Interviewer: The target is a DUF4843 domain-containing protein from Pedobacter, possibly just one domain of it.

Its sequence: MKKLTLILLCIATLGLASCKKDTIVQNGANNLTIIKYIEPSAWQSSSDGFTLTASLSESRIDPRTFENDAILVYISRGDGNFYEQLPFVYDVQAYSYSVSQGRIDIDIQSSDFQEAIPDRPTSRTRVKIVLIESFQD

The starting design, an 86-residue minibinder: SERRKALLALKKLIIEAYIEEQEEALEAYLKNMRKVAAMYKAASGGEKKKVKALAKRVYQRYQMILAENLETFLAAMKKVDELLAQ

In silico complex, binder last:
């Protein structure tokens, strides 16, 4: 059974004691939204040619944020008119990300069974990074 | 409050579990598509059509897994938000 399904099941059993559905507005989450852009030339090809990587420096991913917070990444192929959450596949290009202290790396890999070299984006990529505050136990 | 802190930590756990499952789904998809690529290169004539059909099914299965993970994630987040509102 997947972790996510187990977590949902546990939450469902915890919620059985409450039947209220009031939507009392709570304090906004302490979340931070960061917008960055990747120019087509900023994508760097791996030595074997099978991965394009863009590195985004972000000092607000400090040690506390790196250890404690959830970090979500989105990109827009529509110049901000819509966002797609990473990881995802569009056409045959697979987008994924990894987080290090002070940095996010975004990778493009081909899932095309006829072509292993990923396509370099031809326009800038708008990136939305969301830092969602949490606490370490 | 301790309850509120625990629920916010649970929210982080849900988000991280969701991203982990989406990453696992992508990794499996890419691994399967590399196998399809090898099959396509080795196939001849009418077998290439069958391999293309297999690639389509691998992609459709992957998309279905992503949708299931998203649905479960949204349900879990909704439940935590309901508990936070109590």
């Amino acid at each position: 059974m997947k972790k996510l399904t187990l977590i949902l099941l546990c939450i469902a059993t915890l919620g059985l004691a409450s039947c209220k559905k009031d939507t009392i507005v709570q304090n906004g989450a302490n979340n931070l939204t960061i917008i960055k852009y990747i120019e087509p030339s900023a994508w760097q090809s791996s030595s074997d040619g099978f991965t394009l990587t863009a590195s985004l420096s972000e000092s607000r991913i400090d040690p506390r944020t790196f250890e404690n917070d959830a970090i979500l990444v989105y990109i827009s192929r529509g110049d901000g008119n819509f966002y797609e959450q990473l990881p995802f596949v569009y056409d045959v290009q697979a987008y994924s990300y990894s987080v290090s202290q002070g940095r996010i790396d975004i990778d493009i890999q081909s899932s095309d069974f006829q072509e292993a070299i990923p396509d370099r984006p031809t326009s800038r990529t708008r990136v939305k990074i969301v830092l969602i505050e949490s606490f370490q136990d | 409050s301790e309850r509120r802190k625990a629920l916010l930590a649970l929210k982080k756990l849900i988000i991280e579990a969701y991203i982990e499952e989406q990453e696992e789904a992508l990794e499996a998809y890419l691994k399967n598509m590399r196998k399809v690529a090898a099959m396509y290169k080795a196939a001849s004539g009418g077998e290439k059509k069958k391999v293309k059909a297999l690639a389509k099914r691998v992609y459709q299965r992957y998309q279905m897994i992503l949708a299931e993970n998203l649905e479960t994630f949204l349900a879990a987040m909704k439940k935590v938000d309901e508990l936070l509102a109590q």

Where does the binder sit?

Designer: Its two helices lie across the target's strands around Leu72 and Val89, reach loops bearing Phe113 and Phe135, and meet the largely hydrophobic N-terminal stretch. Every structure and binding effect discussed here is computed, not measured.

Interviewer: If I drop the variant with K5Y, V36L and A85Y, do I miss a better binder?

Designer: No, predicted binding declines. Originally, binder Lys5 rests on target Phe135, binder Val36 on target Phe113, and binder Ala85 grazes target Gln26. The variant can't be placed reliably, so its new contacts are unknown.

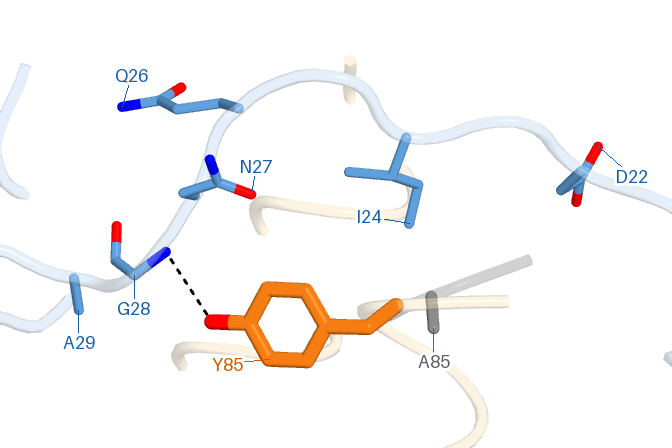
A85Y near target Gln26 and Asn27, with the old side chain gray, the new one orange and target residues blue. The close-ups each come from a single predicted structure, whose polar contacts are dashed; the discussion ignores those that don't recur across predictions.

Interviewer: In short, what is the expected effect of L8R with E21W?

Designer: Sharply diminished predicted binding. Binder Leu8 lies against target Phe135, while binder Glu21 hydrogen-bonds to the backbone of target Lys3 and Leu4. Arginine brings charge to a greasy contact and tryptophan removes the carboxylate. Either might hurt, but there is no dependable pose to check.

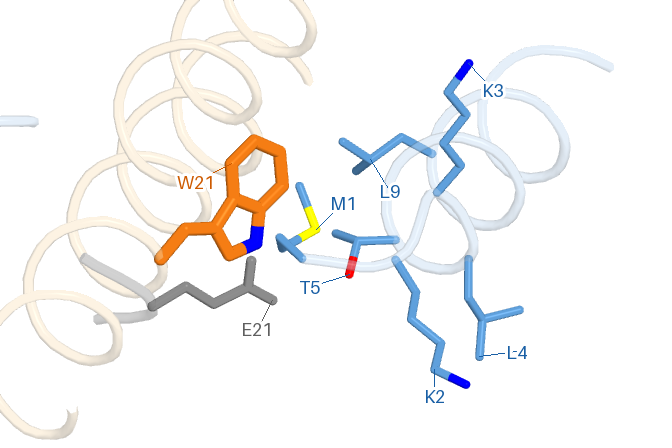
E21W beside target Lys2, Lys3 and Leu4.

Interviewer: How does the R4F, K12L and L26F variant stack up against the start?

Designer: Far behind in the predictions, with no settled placement. Binder Arg4 only brushes the target, and binder Leu26 sits on target Pro87. Binder Lys12 hydrogen-bonds to the backbone of target Glu67 and Asn68, which a leucine side chain cannot do. That loss is one possible cause.

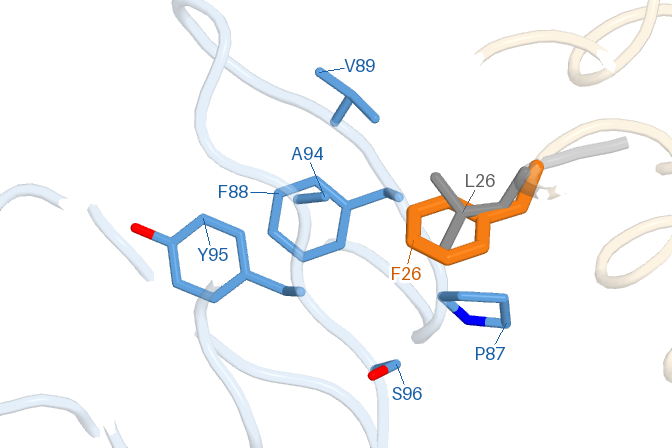
L26F near target Pro87, Val89 and Ala94.

Interviewer: Would skipping L26F, A55L and N69Y mean missing an improvement?

Designer: No, modelled binding falls steeply and the pose is uncertain. Alongside the change at Leu26, this enlarges binder Ala55, which touches target Phe113, and binder Asn69, which hydrogen-bonds to target Lys2. Three bulkier side chains may crowd the interface.

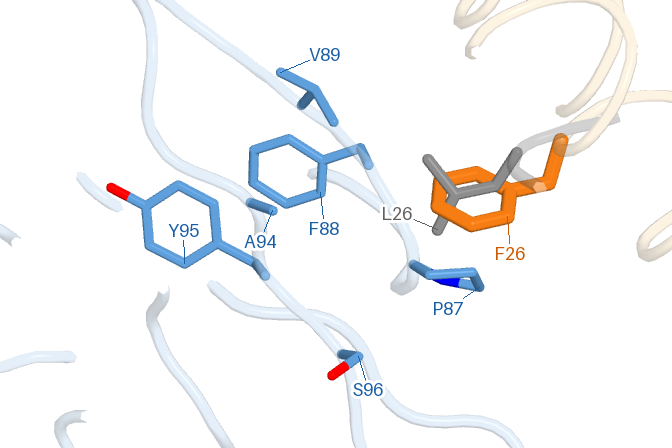
L26F with target Pro87, Phe88 and Val89.

Interviewer: What should I expect from I14L, V36I, A37V and A76M?

Designer: Much weaker predicted binding, without a trustworthy pose. Binder Ile14 and Ala76 meet the target's N-terminal stretch, while binder Val36 and Ala37 both touch target Phe113. All four stay hydrophobic, so I suspect shape, or valine's poorer fit to a helix.

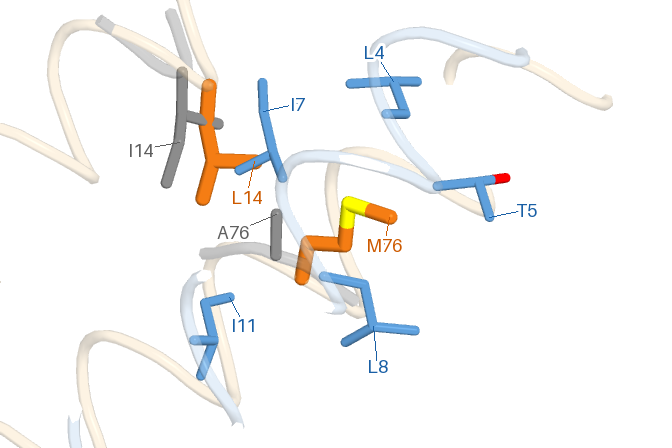
A76M and I14L near target Ile7, Leu8 and Ile11.

Interviewer: How does L70Y with L74Y compare?

Designer: It is predicted to come out ahead, and both mutations carry forward. Neither position has a lasting target contact, as leucine or as tyrosine, so the contacts don't explain the gain.

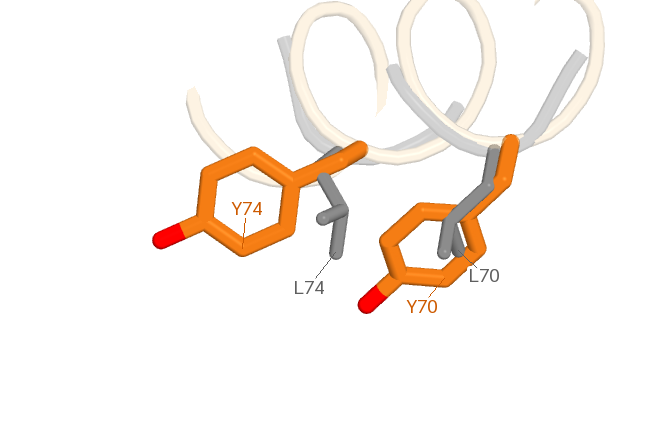
L70Y and L74Y, with no target residue close enough to draw.

Interviewer: Suppose I leave out E20Y, M33Y, N69W and A85Q. Am I losing a better binder?

Designer: No, computed binding is far below the best design so far, and the placement is unclear. Binder Glu20 forms a salt bridge with target Lys3, binder Met33 lies against target Ser111 and Phe113, and binder Asn69 bonds to target Lys2. Large rings may fit these spots poorly. Binder Ala85 has no stable contact to lose.

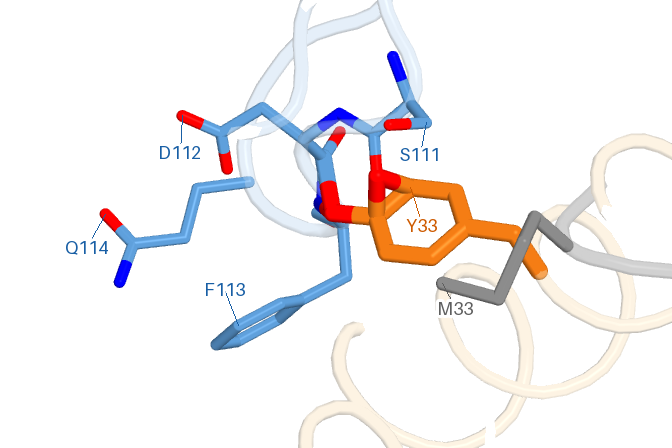
M33Y beside target Ser111 and Phe113.

Interviewer: Briefly, what is K79L expected to do?

Designer: It should have little effect on predicted binding, and it isn't kept. Binder Lys79 touches target Ile11, and leucine reaches target Ala12 too. Elsewhere, binder Leu30 picks up target Ala94 and binder Gln86 bonds to target Ser18. Extra contacts need not make a better design.

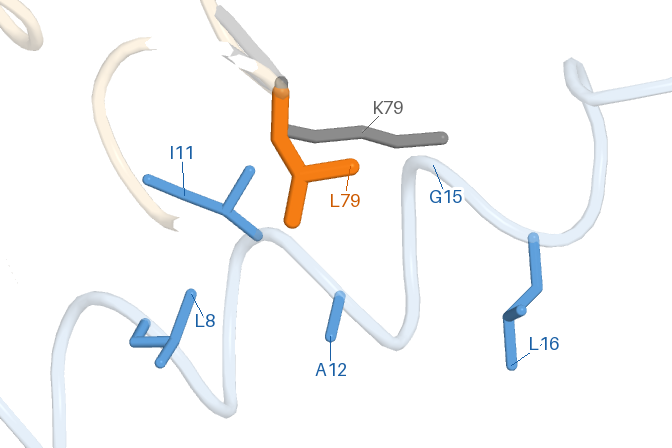
K79L near target Ile11 and Ala12.

Interviewer: Where does L26E, Y40W, A75R and A76R stand against the best design so far?

Designer: Far behind, as modelled, with no reliable pose. Binder Tyr40 leans on target Phe113 and hydrogen-bonds to target Gln114, and tryptophan lacks its hydroxyl. The other mutations put charge near nonpolar target residues: glutamate by Pro87 and Val89, and both arginines by Leu8. Any could contribute.

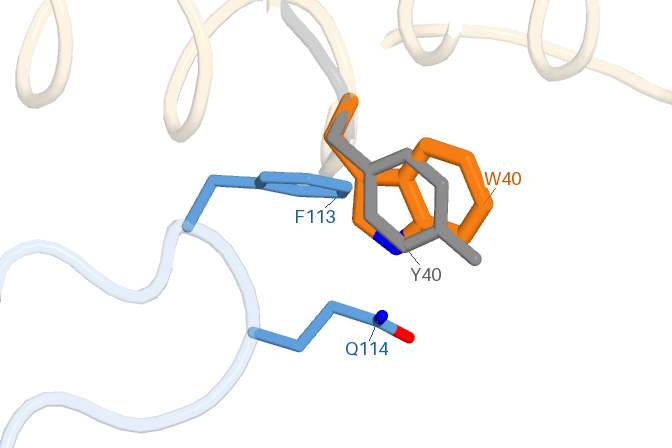
Y40W by target Phe113 and Gln114, with the variant laid onto the earlier design's pose.

Interviewer: Would dropping E20Q cost me a better binder?

Designer: No, predicted binding is about the same, so binder Glu20 stays. Glutamine gives up the salt bridge to target Lys3 and finds no lasting replacement, which suggests that bridge contributes little.

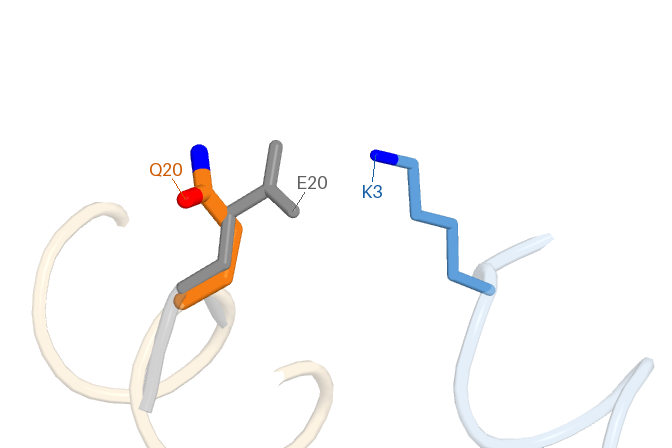
E20Q near target Lys3.

Interviewer: What's the short answer on Y62W with I65W?

Designer: They are expected to diminish binding greatly. Binder Tyr62 rests on target Val89, and binder Ile65 skims target Lys2. Two tryptophans may be too bulky there, though their placement is too uncertain to tell.

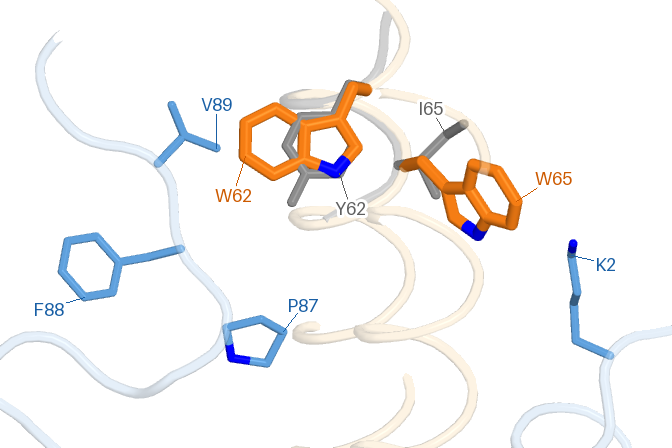
Y62W and I65W near target Lys2, Pro87 and Val89.

Interviewer: How does E23K stack up?

Designer: Ahead in predicted binding, so it joins the best design so far. Binder Glu23 only grazes target Pro87 and Tyr97. Lysine settles against both and hydrogen-bonds to the Tyr97 backbone, probably helping because its long chain ends in a donor, which glutamate lacks. Binder Lys12, Ile19 and Leu26 also gain contact with target Ala70, Tyr97 and Ala94 respectively, while binder Tyr59 leaves target Val89.

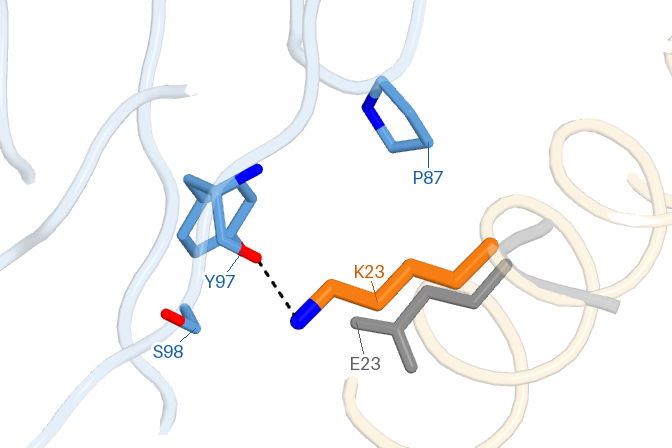
E23K beside target Pro87, Tyr97 and Ser98.

Interviewer: If I set aside K23T with L26V, do I miss anything better?

Designer: No, predicted binding drops heavily and no clear pose emerges. Threonine may be too short to keep binder Lys23's bond to target Tyr97, and valine too short to keep binder Leu26's contact with target Ala94. Both also branch near the backbone, which helices tend to disfavor.

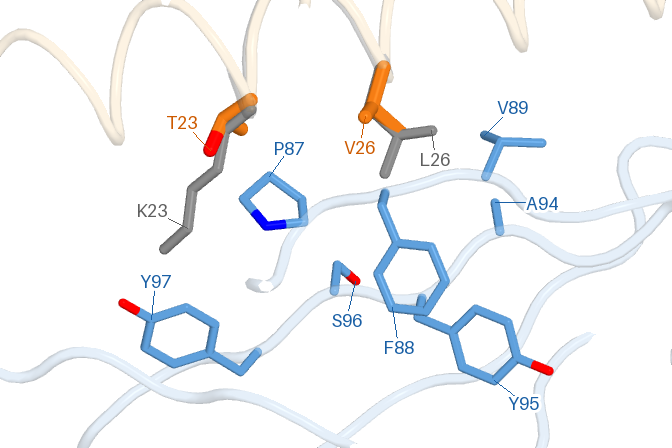
L26V and K23T near target Pro87, Ala94 and Tyr97.

Interviewer: What effect is expected from A17V, L66I and A75E?

Designer: Enhanced predicted binding, and all three carry forward. Binder Val17 keeps alanine's contacts with target Lys3 and Leu4 and adds target Ile7. Binder Glu75 touches target Leu8 as alanine does, and binder position 66 remains without a steady partner. Binder Arg3, Leu13 and Lys79 also gain contacts. Fuller packing may help, but no mutation can be credited alone.

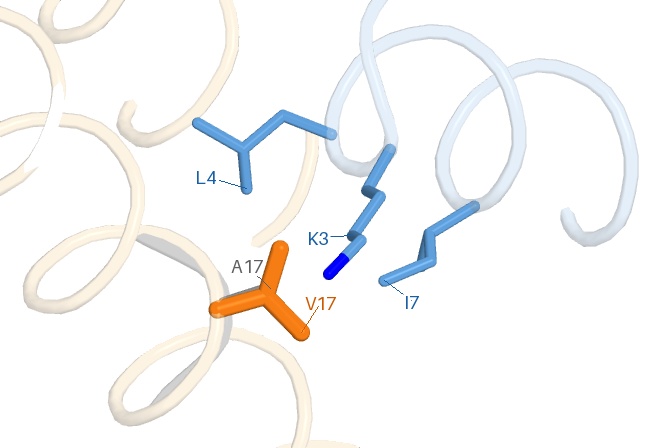
A17V with target Lys3, Leu4 and Ile7.

Interviewer: How does L30E with A37F fare against the best design so far?

Designer: The predictions put it far behind, with its pose unresolved. Binder Leu30 nestles against target Ala94, Gln109 and Ser111, where glutamate might bury a charge. Binder Ala37 already touches target Phe113, so a ring there could collide.

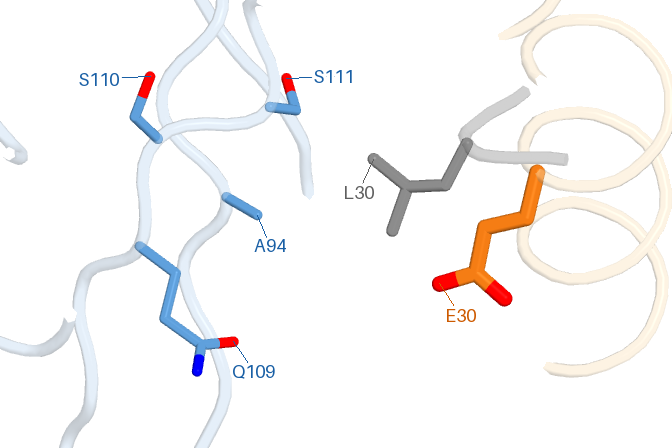
L30E among target Ala94, Gln109 and Ser111.

Interviewer: Would dropping L10W, Y18Q, A67E and A76K mean missing a better binder?

Designer: Yes, keep them, as predicted binding improves. Binder Tyr18 rests on target Leu4, whereas Gln18 hydrogen-bonds to target Gln85. Binder Trp10 loses leucine's contact with target Ile11, binder Lys76 loses alanine's faint contacts, and binder position 67 has no steady partner either way. The pose shifts, and binder Arg3, Arg4 and Leu13 lose contacts too. Trading the target's N-terminal stretch for a polar bond on a strand may help, but the four effects can't be separated.

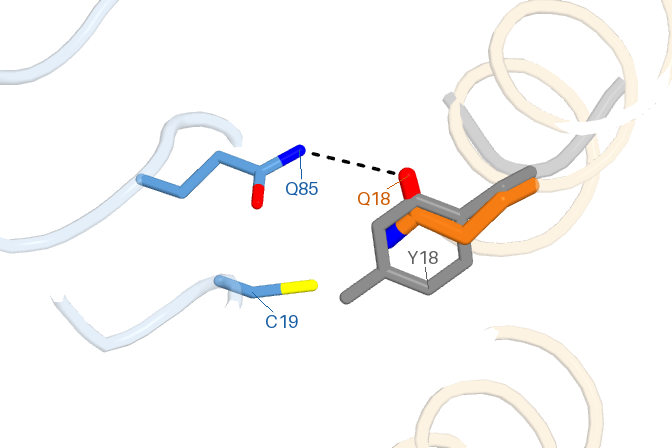
Y18Q near target Cys19 and Gln85, with the old binder laid onto the new pose.

Interviewer: Which design is best overall?

Designer: The one carrying L10W, A17V, Y18Q, E23K, L66I, A67E, L70Y, L74Y, A75E and A76K. It is predicted to bind far better than the start, with a confidently modelled interface.

Its sequence: SERRKALLAWKKLIIEVQIEEQKEALEAYLKNMRKVAAMYKAASGGEKKKVKALAKRVYQRYQMIIEENYETFYEKMKKVDELLAQ

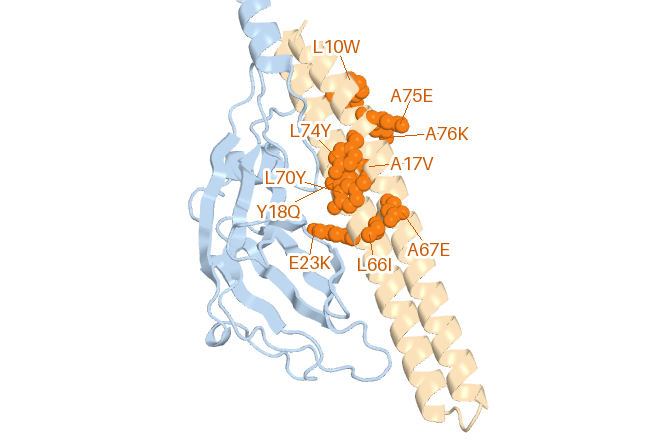
The whole final complex, with the target pale blue, the binder pale orange and side chains that differ from the start as orange spheres.

Interviewer: So what does this target want from a binder?

Designer: The predictions favor an interface carried mostly by the first helix. Hydrophobic binder residues cover the target: Leu8 on target Phe135, Ile15 and Ile19 on target Leu72, and Leu26 and Leu30 on target Ala94. Binder Tyr29 and Tyr62 lay rings against target Val89. Binder Met33, Val36, Tyr40 and Lys52 surround target Phe113, along with the small Ala37 and Ala55.

For polar contacts, they favor binder Lys12 and Lys23 as long donors to the target's backbone, with binder Gln18 reaching target Gln85. The target's stretch from Lys2 to Ile11 seems dispensable, since the best design has no steady contact there.

They disfavor variants that add bulk around target Phe113 or at binder Tyr62, put charge at binder Leu8 or Leu30, or replace binder Lys12, Lys23 or Leu26. Those mutations all come in combinations, so each warning is an inference.